The starting design is a 66-residue helical minibinder against the putative catalytic core domain of a bacterial MazG NTP pyrophosphohydrolase.

Target: MALNHRAIGLANELGELSEIIVKIKKLPINNSKRINIIEELGDMCWYLAGVARFLGQDIKPKKVLQYQIHNASDLHQLITKMAIQIGKITEIIKAATYFGKPINCKELSTAFDKLVFAISYLCKTINVSLEAVLKKNIDKLRIRYPEKFTEEKALNRDRSQERKALSK

Starting design: MKKELREEIERAHREGKLSEDQIQLLHMSATLAETGEKEMKEFVKIVVEDAPGLSAEDIKKIISLL

Computed backbone of the complex, before any changes:
Amino acid sequence: MALNHRAIGLANELGELSEIIVKIKKLPINNSKRINIIEELGDMCWYLAGVARFLGQDIKPKKVLQYQIHNASDLHQLITKMAIQIGKITEIIKAATYFGKPINCKELSTAFDKLVFAISYLCKTINVSLEAVLKKNIDKLRIRYPEKFTEEKALNRDRSQERKALSK
Amino acid sequence: MKKELREEIERAHREGKLSEDQIQLLHMSATLAETGEKEMKEFVKIVVEDAPGLSAEDIKKIISLL
């Protein structure tokens, strides 16, 4: 299973999300940035789903009761919390891949849960359900899915010059 | 998602009948369908029916578990 690919993807999406969040200097978050955040969270969840599959778990919303985002600094701290958990996920996967250590599934599950909690928290902050984030990500893929069957587009991709060495 | 459904799609993937992208898409769609998203249930059916590596028996089994 390509858990390394999932960890790299999580780090990439965290970077893209952070680029948006760092530019937010005051609340409320404007709609353009809100839309971009939703997209990046969906992409993050796509990679996180690989970790969920490994654990035999699902990405489901976590209840957010105690903590509120009151200013941009609180929002920036939330991104730091996400980075911590992605770092822990990456460490566990790296240890298994490169040092032959068995995956500590309890530690991986804990980091997974805390990351889903932070994602759920950001969803609440921008007034969107995690379910809607996931649905929007899947809907993006549904649009691409029907287009995969056009023979002309598939043939054109196969004939690309840079792909000839790979397709041989 | 339901345990039996998870086991069936993971088995299909281990047997090479589903690509990594296909099983990932099925996992997310089936999980979301469980929360009451009617459109996701129909999408799972489309993905499964269009998966060239699945036999008719595989497709019937997976759909019966939705």

The binder's second helix lies across target W46, A49, R53 and I138. Its first helix meets the target from R53 to D58, and its third meets target K135, I138 and R142. All structures and outcomes here come from computational prediction, and real binding may differ. Each variant is compared with the baseline, the best design up to that point.

## Variant 1: L25R

Binder L25, in the second helix, rests against target L141. Arginine here is predicted to be very harmful. It lies against target W46 instead, and binder T31 loses its hydrogen bond to target D58. A positive charge probably suits this hydrophobic spot poorly.

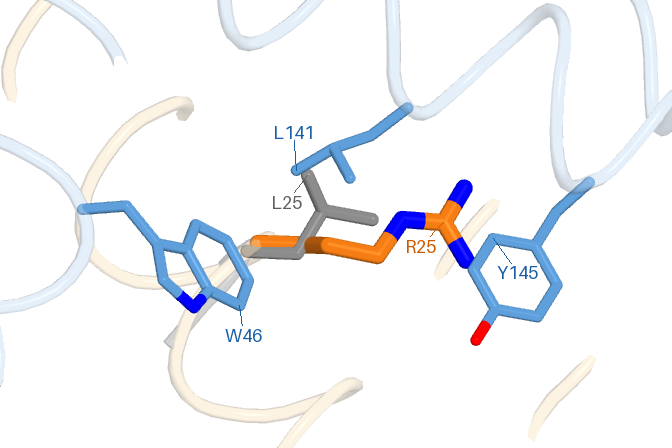
L25R with target W46, L141 and Y145, showing the old side chain in gray, the new in orange and the target in blue. Dashes in these pictures mark polar contacts in a single prediction; the description keeps to bonds found in a majority of the models.

## Variant 2: E39D

In the third helix, binder E39 forms salt bridges with target K135 and R142. Shortening it to aspartate is predicted to be harmless but no gain, so E39 stays. Both bridges survive, suggesting that either length can reach these flexible partners.

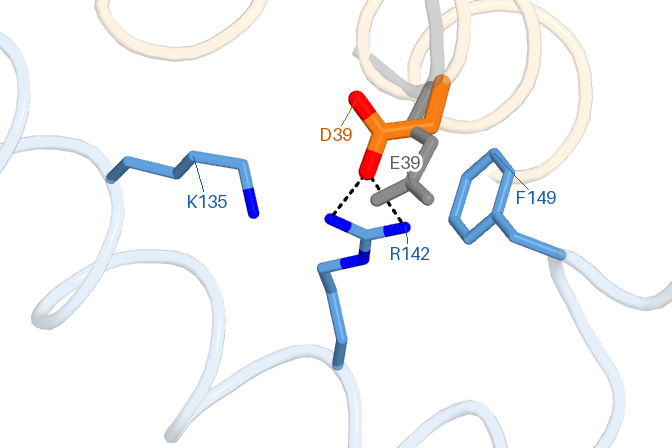
E39D with target K135, R142 and F149.

## Variant 3: R6Y

From the first helix, binder R6 hydrogen-bonds to the backbone of target G56 and Q57 and pairs with target D58. Tyrosine comes out far behind in the prediction. It touches target G56 and bonds to the backbone of target R53, which apparently cannot replace the salt bridge and original hydrogen bonds.

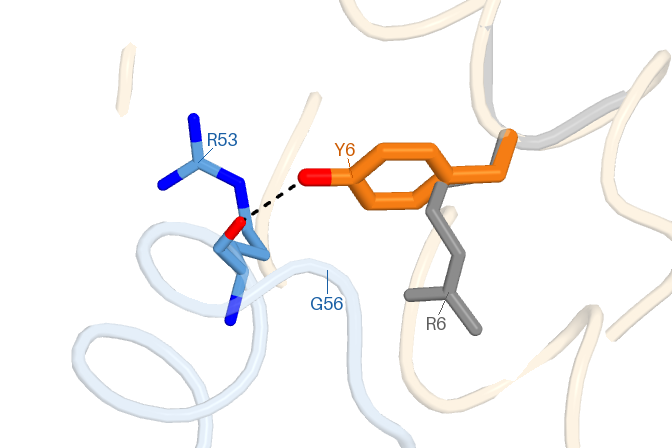
R6Y with target R53 and G56.

## Variant 4: E37Y

Binder E37, in the loop after the second helix, only grazes target K135. With tyrosine the modelled interface improves, and E37Y enters the baseline. The ring lies against target E131 and K135, probably covering their hydrocarbon stems. Binder D21, L25 and T35 also gain contacts.

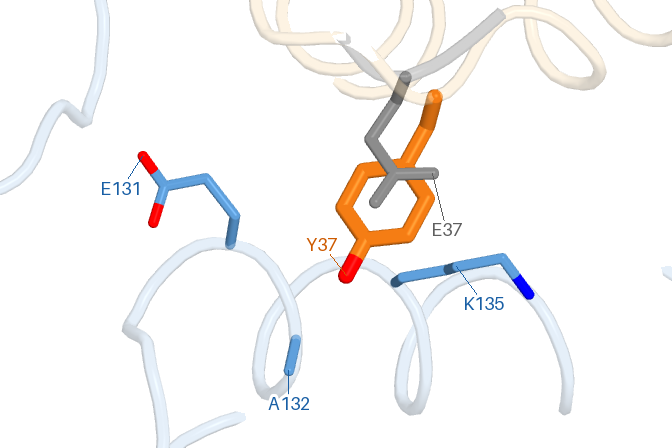
E37Y with target E131, A132 and K135.

## Variant 5: A12F

Binder A12, in the first helix, has no lasting contact with the target. The predicted effect of phenylalanine is negative. It finds no partner either, while the binder gains and loses contacts elsewhere. The bulk may shift the helices, but the contacts give no clear explanation.

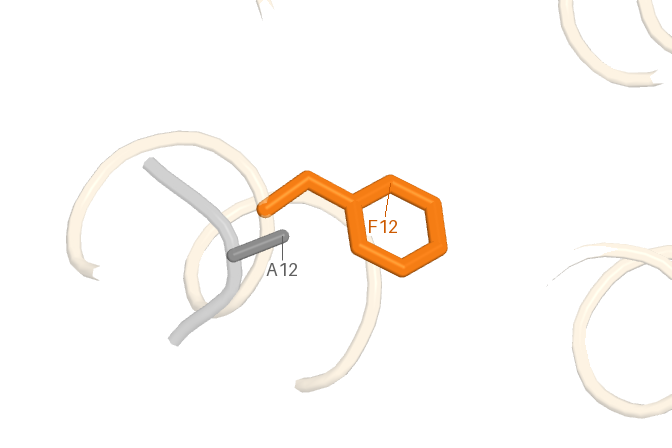
A12F, with no target residue near enough to draw.

## Variant 6: F43Y

Binder F43, in the third helix, nestles against target I138, R142 and Y145. Adding a hydroxyl is computed to be strongly unfavorable. The ring loses target Y145, and binder D21 and L25 lose target F149. This largely nonpolar site may have no room or bonding partner for the hydroxyl.

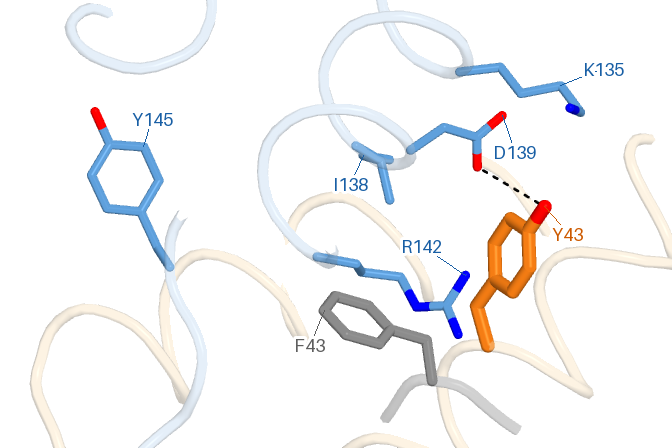
F43Y with target K135, I138, D139, R142 and Y145.

## Variant 7: E10D

Binder E10, in the first helix, makes a salt bridge with target R53. With aspartate the modelled interface deteriorates. The bridge disappears, and binder R6 loses contacts with target G56 and Q57. The shorter side chain probably cannot span the gap.

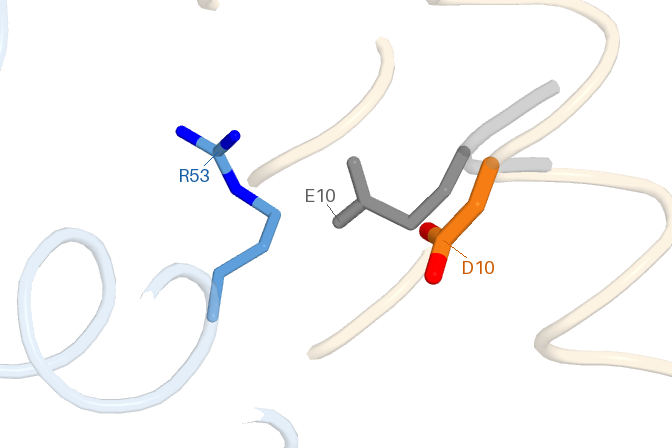
E10D with target R53.

## Variant 8: I23D

In the second helix, binder I23 leans on target R53. Aspartate is predicted to be harmful. It forms a salt bridge with that arginine, but binder E20 loses its bridges to target R6 and R53. The new acid seems to compete with an existing one.

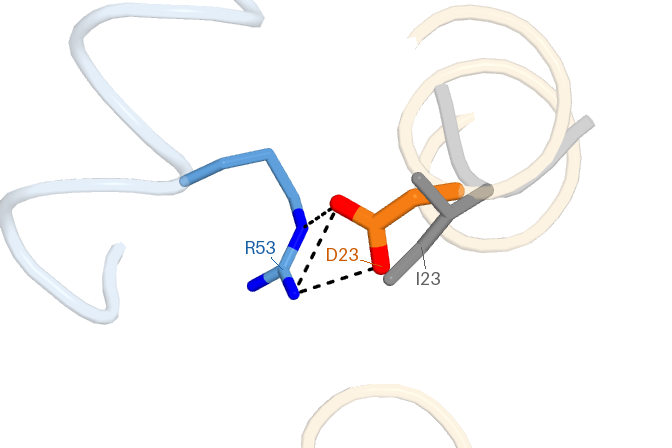
I23D with target R53.

## Variant 9: D21E

Binder D21, early in the second helix, touches target F149 and sits near the like charge of target E152. Glutamate comes out ahead in the prediction and joins the baseline. It contacts target W46 and forms a salt bridge with target R144, so the extra length seems to exchange repulsion for attraction. The binder's third helix also gains contacts with target P146 and F149.

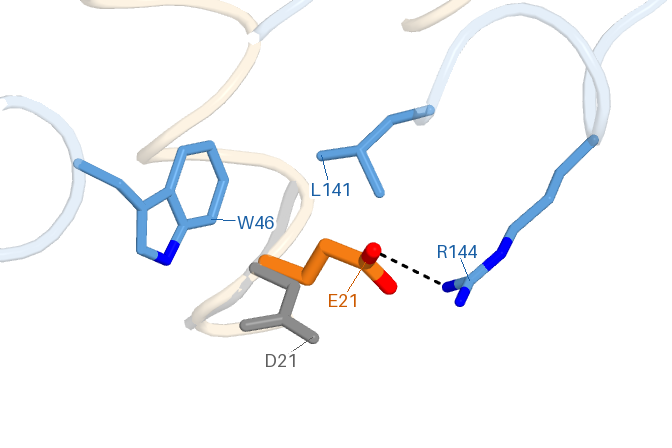
D21E with target W46, L141 and R144.

## Variant 10: Q24N

Binder Q24, in the second helix, touches target W46 and A49 and hydrogen-bonds to the backbone of the tryptophan. Asparagine is computed to be favorable and is carried forward. It keeps the interactions with target W46 but leaves A49. A shorter amide may fit more comfortably, though no added contact explains the gain.

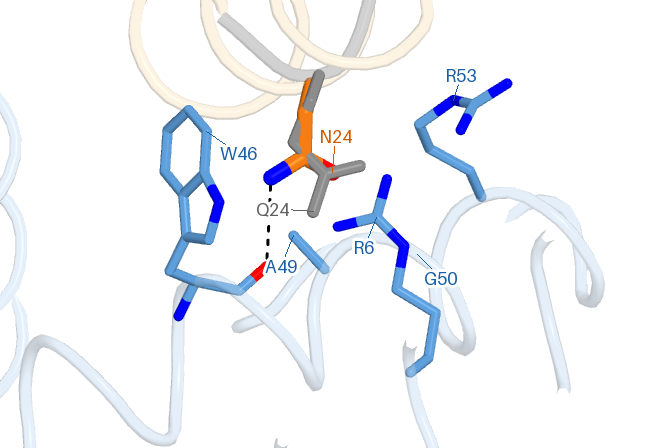
Q24N with target R6, W46, A49, G50 and R53.

## Variant 11: N24K

Binder N24 now sits against target W46, bonded to its backbone. The predicted effect of lysine is strongly negative. The binder can no longer be placed with confidence, so its contacts are uncertain. A long cation plausibly fits badly in a close-packed site near target R6 and R53.

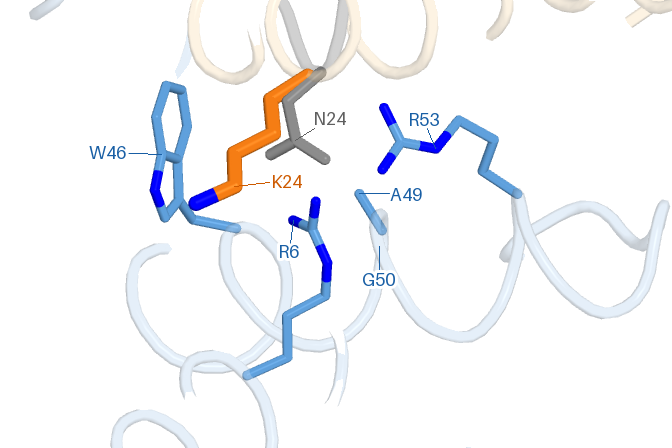
N24K with target R6, W46, A49, G50 and R53.

## Variant 12: Y37L

The binder's loop residue Y37 covers target E131 and K135. Leucine comes out behind in the prediction. It merely brushes target K135, and several binder contacts elsewhere lapse. Hydrophobicity alone seems insufficient without the ring's reach and breadth.

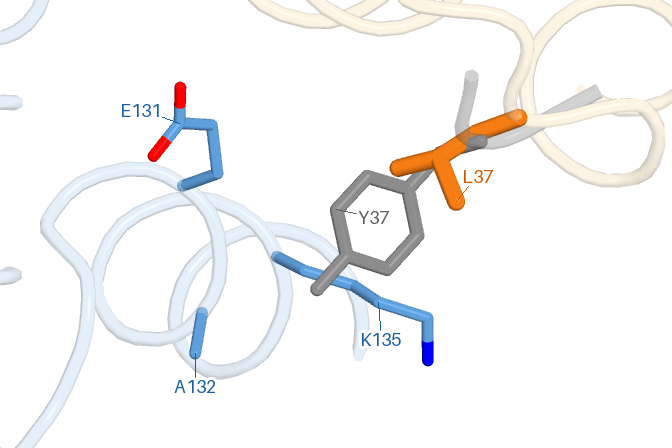
Y37L with target E131, A132 and K135.

## Variant 13: F43R

Binder F43 still contacts target I138, R142 and Y145. Arginine is computed to be unfavorable. It gains a salt bridge to target D139 and a hydrogen bond to the backbone of target I138, but loses Y145 and brings like charge near R142. As with tyrosine, added polarity seems a poor trade for nonpolar packing.

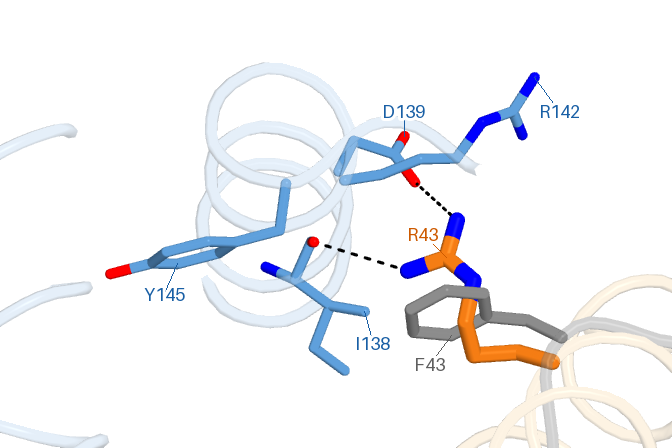
F43R with target I138, D139, R142 and Y145.

## Variant 14: E20R

Near the start of the second helix, binder E20 pairs with target R6 and R53. When its charge is reversed, the modelled interface deteriorates sharply. The arginine loses both salt bridges and rests on target H5, probably repelled by the former partners.

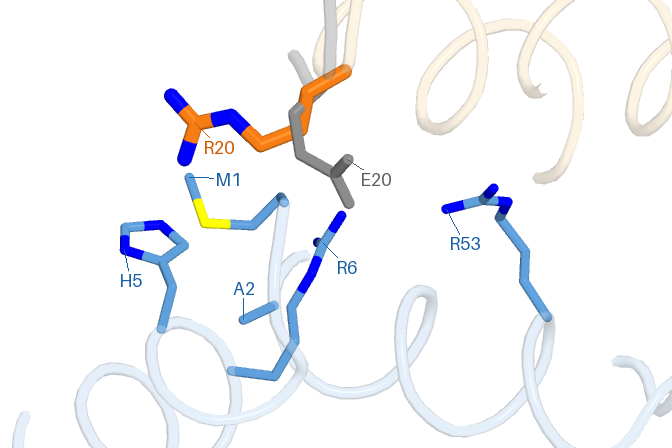
E20R with target M1, A2, H5, R6 and R53.

## Variant 15: E39Y

In the current baseline, binder E39 has only faint contact with target K135 and R142. Tyrosine is predicted to be very harmful. It scarcely reaches target D139, while binder M40, E42 and F43 each lose contact with a partner. Since aspartate was tolerated, lost negative charge or added bulk may be responsible.

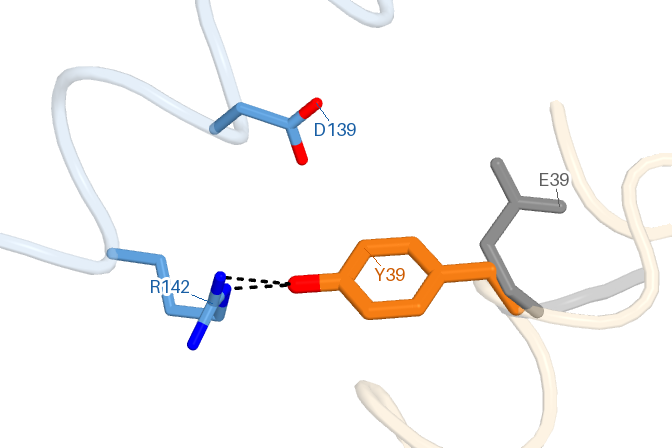
E39Y with target D139 and R142.

## Variant 16: S29A

Binder S29, in the second helix, just skims target I138. Alanine makes little difference in the prediction, and S29 is retained. The contact stays marginal, suggesting that the hydroxyl contributes little.

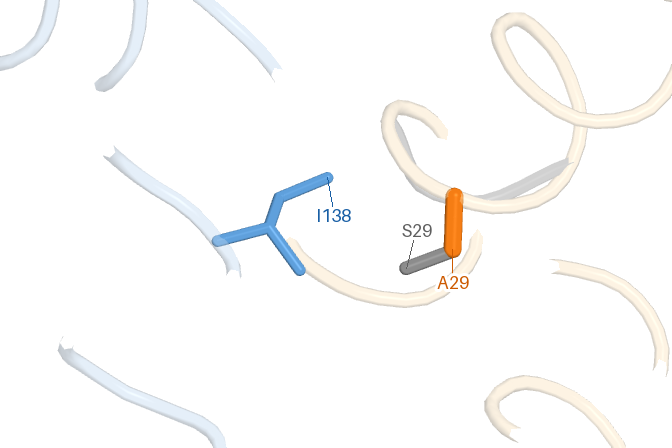
S29A with target I138.

## Variant 17: E10Q

Binder E10 still holds its salt bridge to target R53. Glutamine is computed to be about neutral, leaving the baseline unchanged. It hydrogen-bonds to the backbone of that arginine instead. Given the setback with aspartate, reach appears to matter more than charge here.

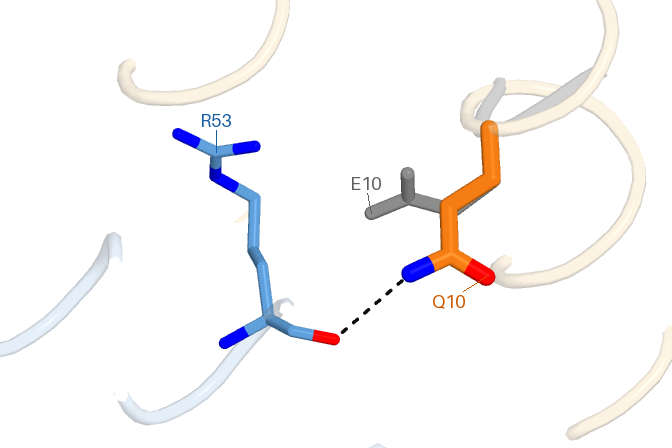
E10Q with target R53.

## The final design

The best design carries D21E/Q24N/E37Y. It comes out far ahead of the start in the prediction, with a confidently modelled interface.

Final design: MKKELREEIERAHREGKLSEEQINLLHMSATLAETGYKEMKEFVKIVVEDAPGLSAEDIKKIISLL

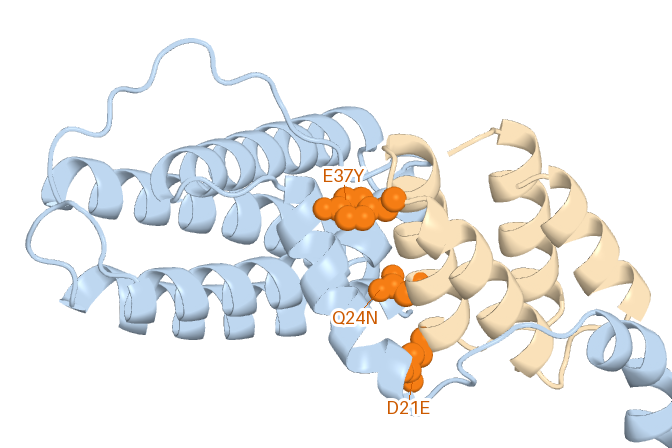
The final complex, with the target pale blue, the binder pale orange and the substituted side chains as orange spheres.

## What this target wants

The predictions favor a nonpolar center, with binder L25 and F43 against the patch formed by target I138, L141 and Y145. Binder M28, L32 and M40 extend this packing, though they were not varied. Beside it, they favor a short amide at binder position 24, bonded to the backbone of target W46, and a broad ring at position 37, over target E131 and K135.

Around that center, the predictions favor complementary groups of suitable length: binder R6 for target D58, binder E20 for target R6 and R53, and binder E21 for target R144. Binder position 10 accepts glutamate or glutamine, position 39 either acid, and position 29 serine or alanine.

They disfavor positive charge at binder positions 20, 24, 25 and 43, a hydroxyl on the ring at 43, an acid at 23, a shortened acid at 10, and aromatic replacements at 6, 12 and 39. A new salt bridge is not expected to help when it displaces good packing or an existing ion pair.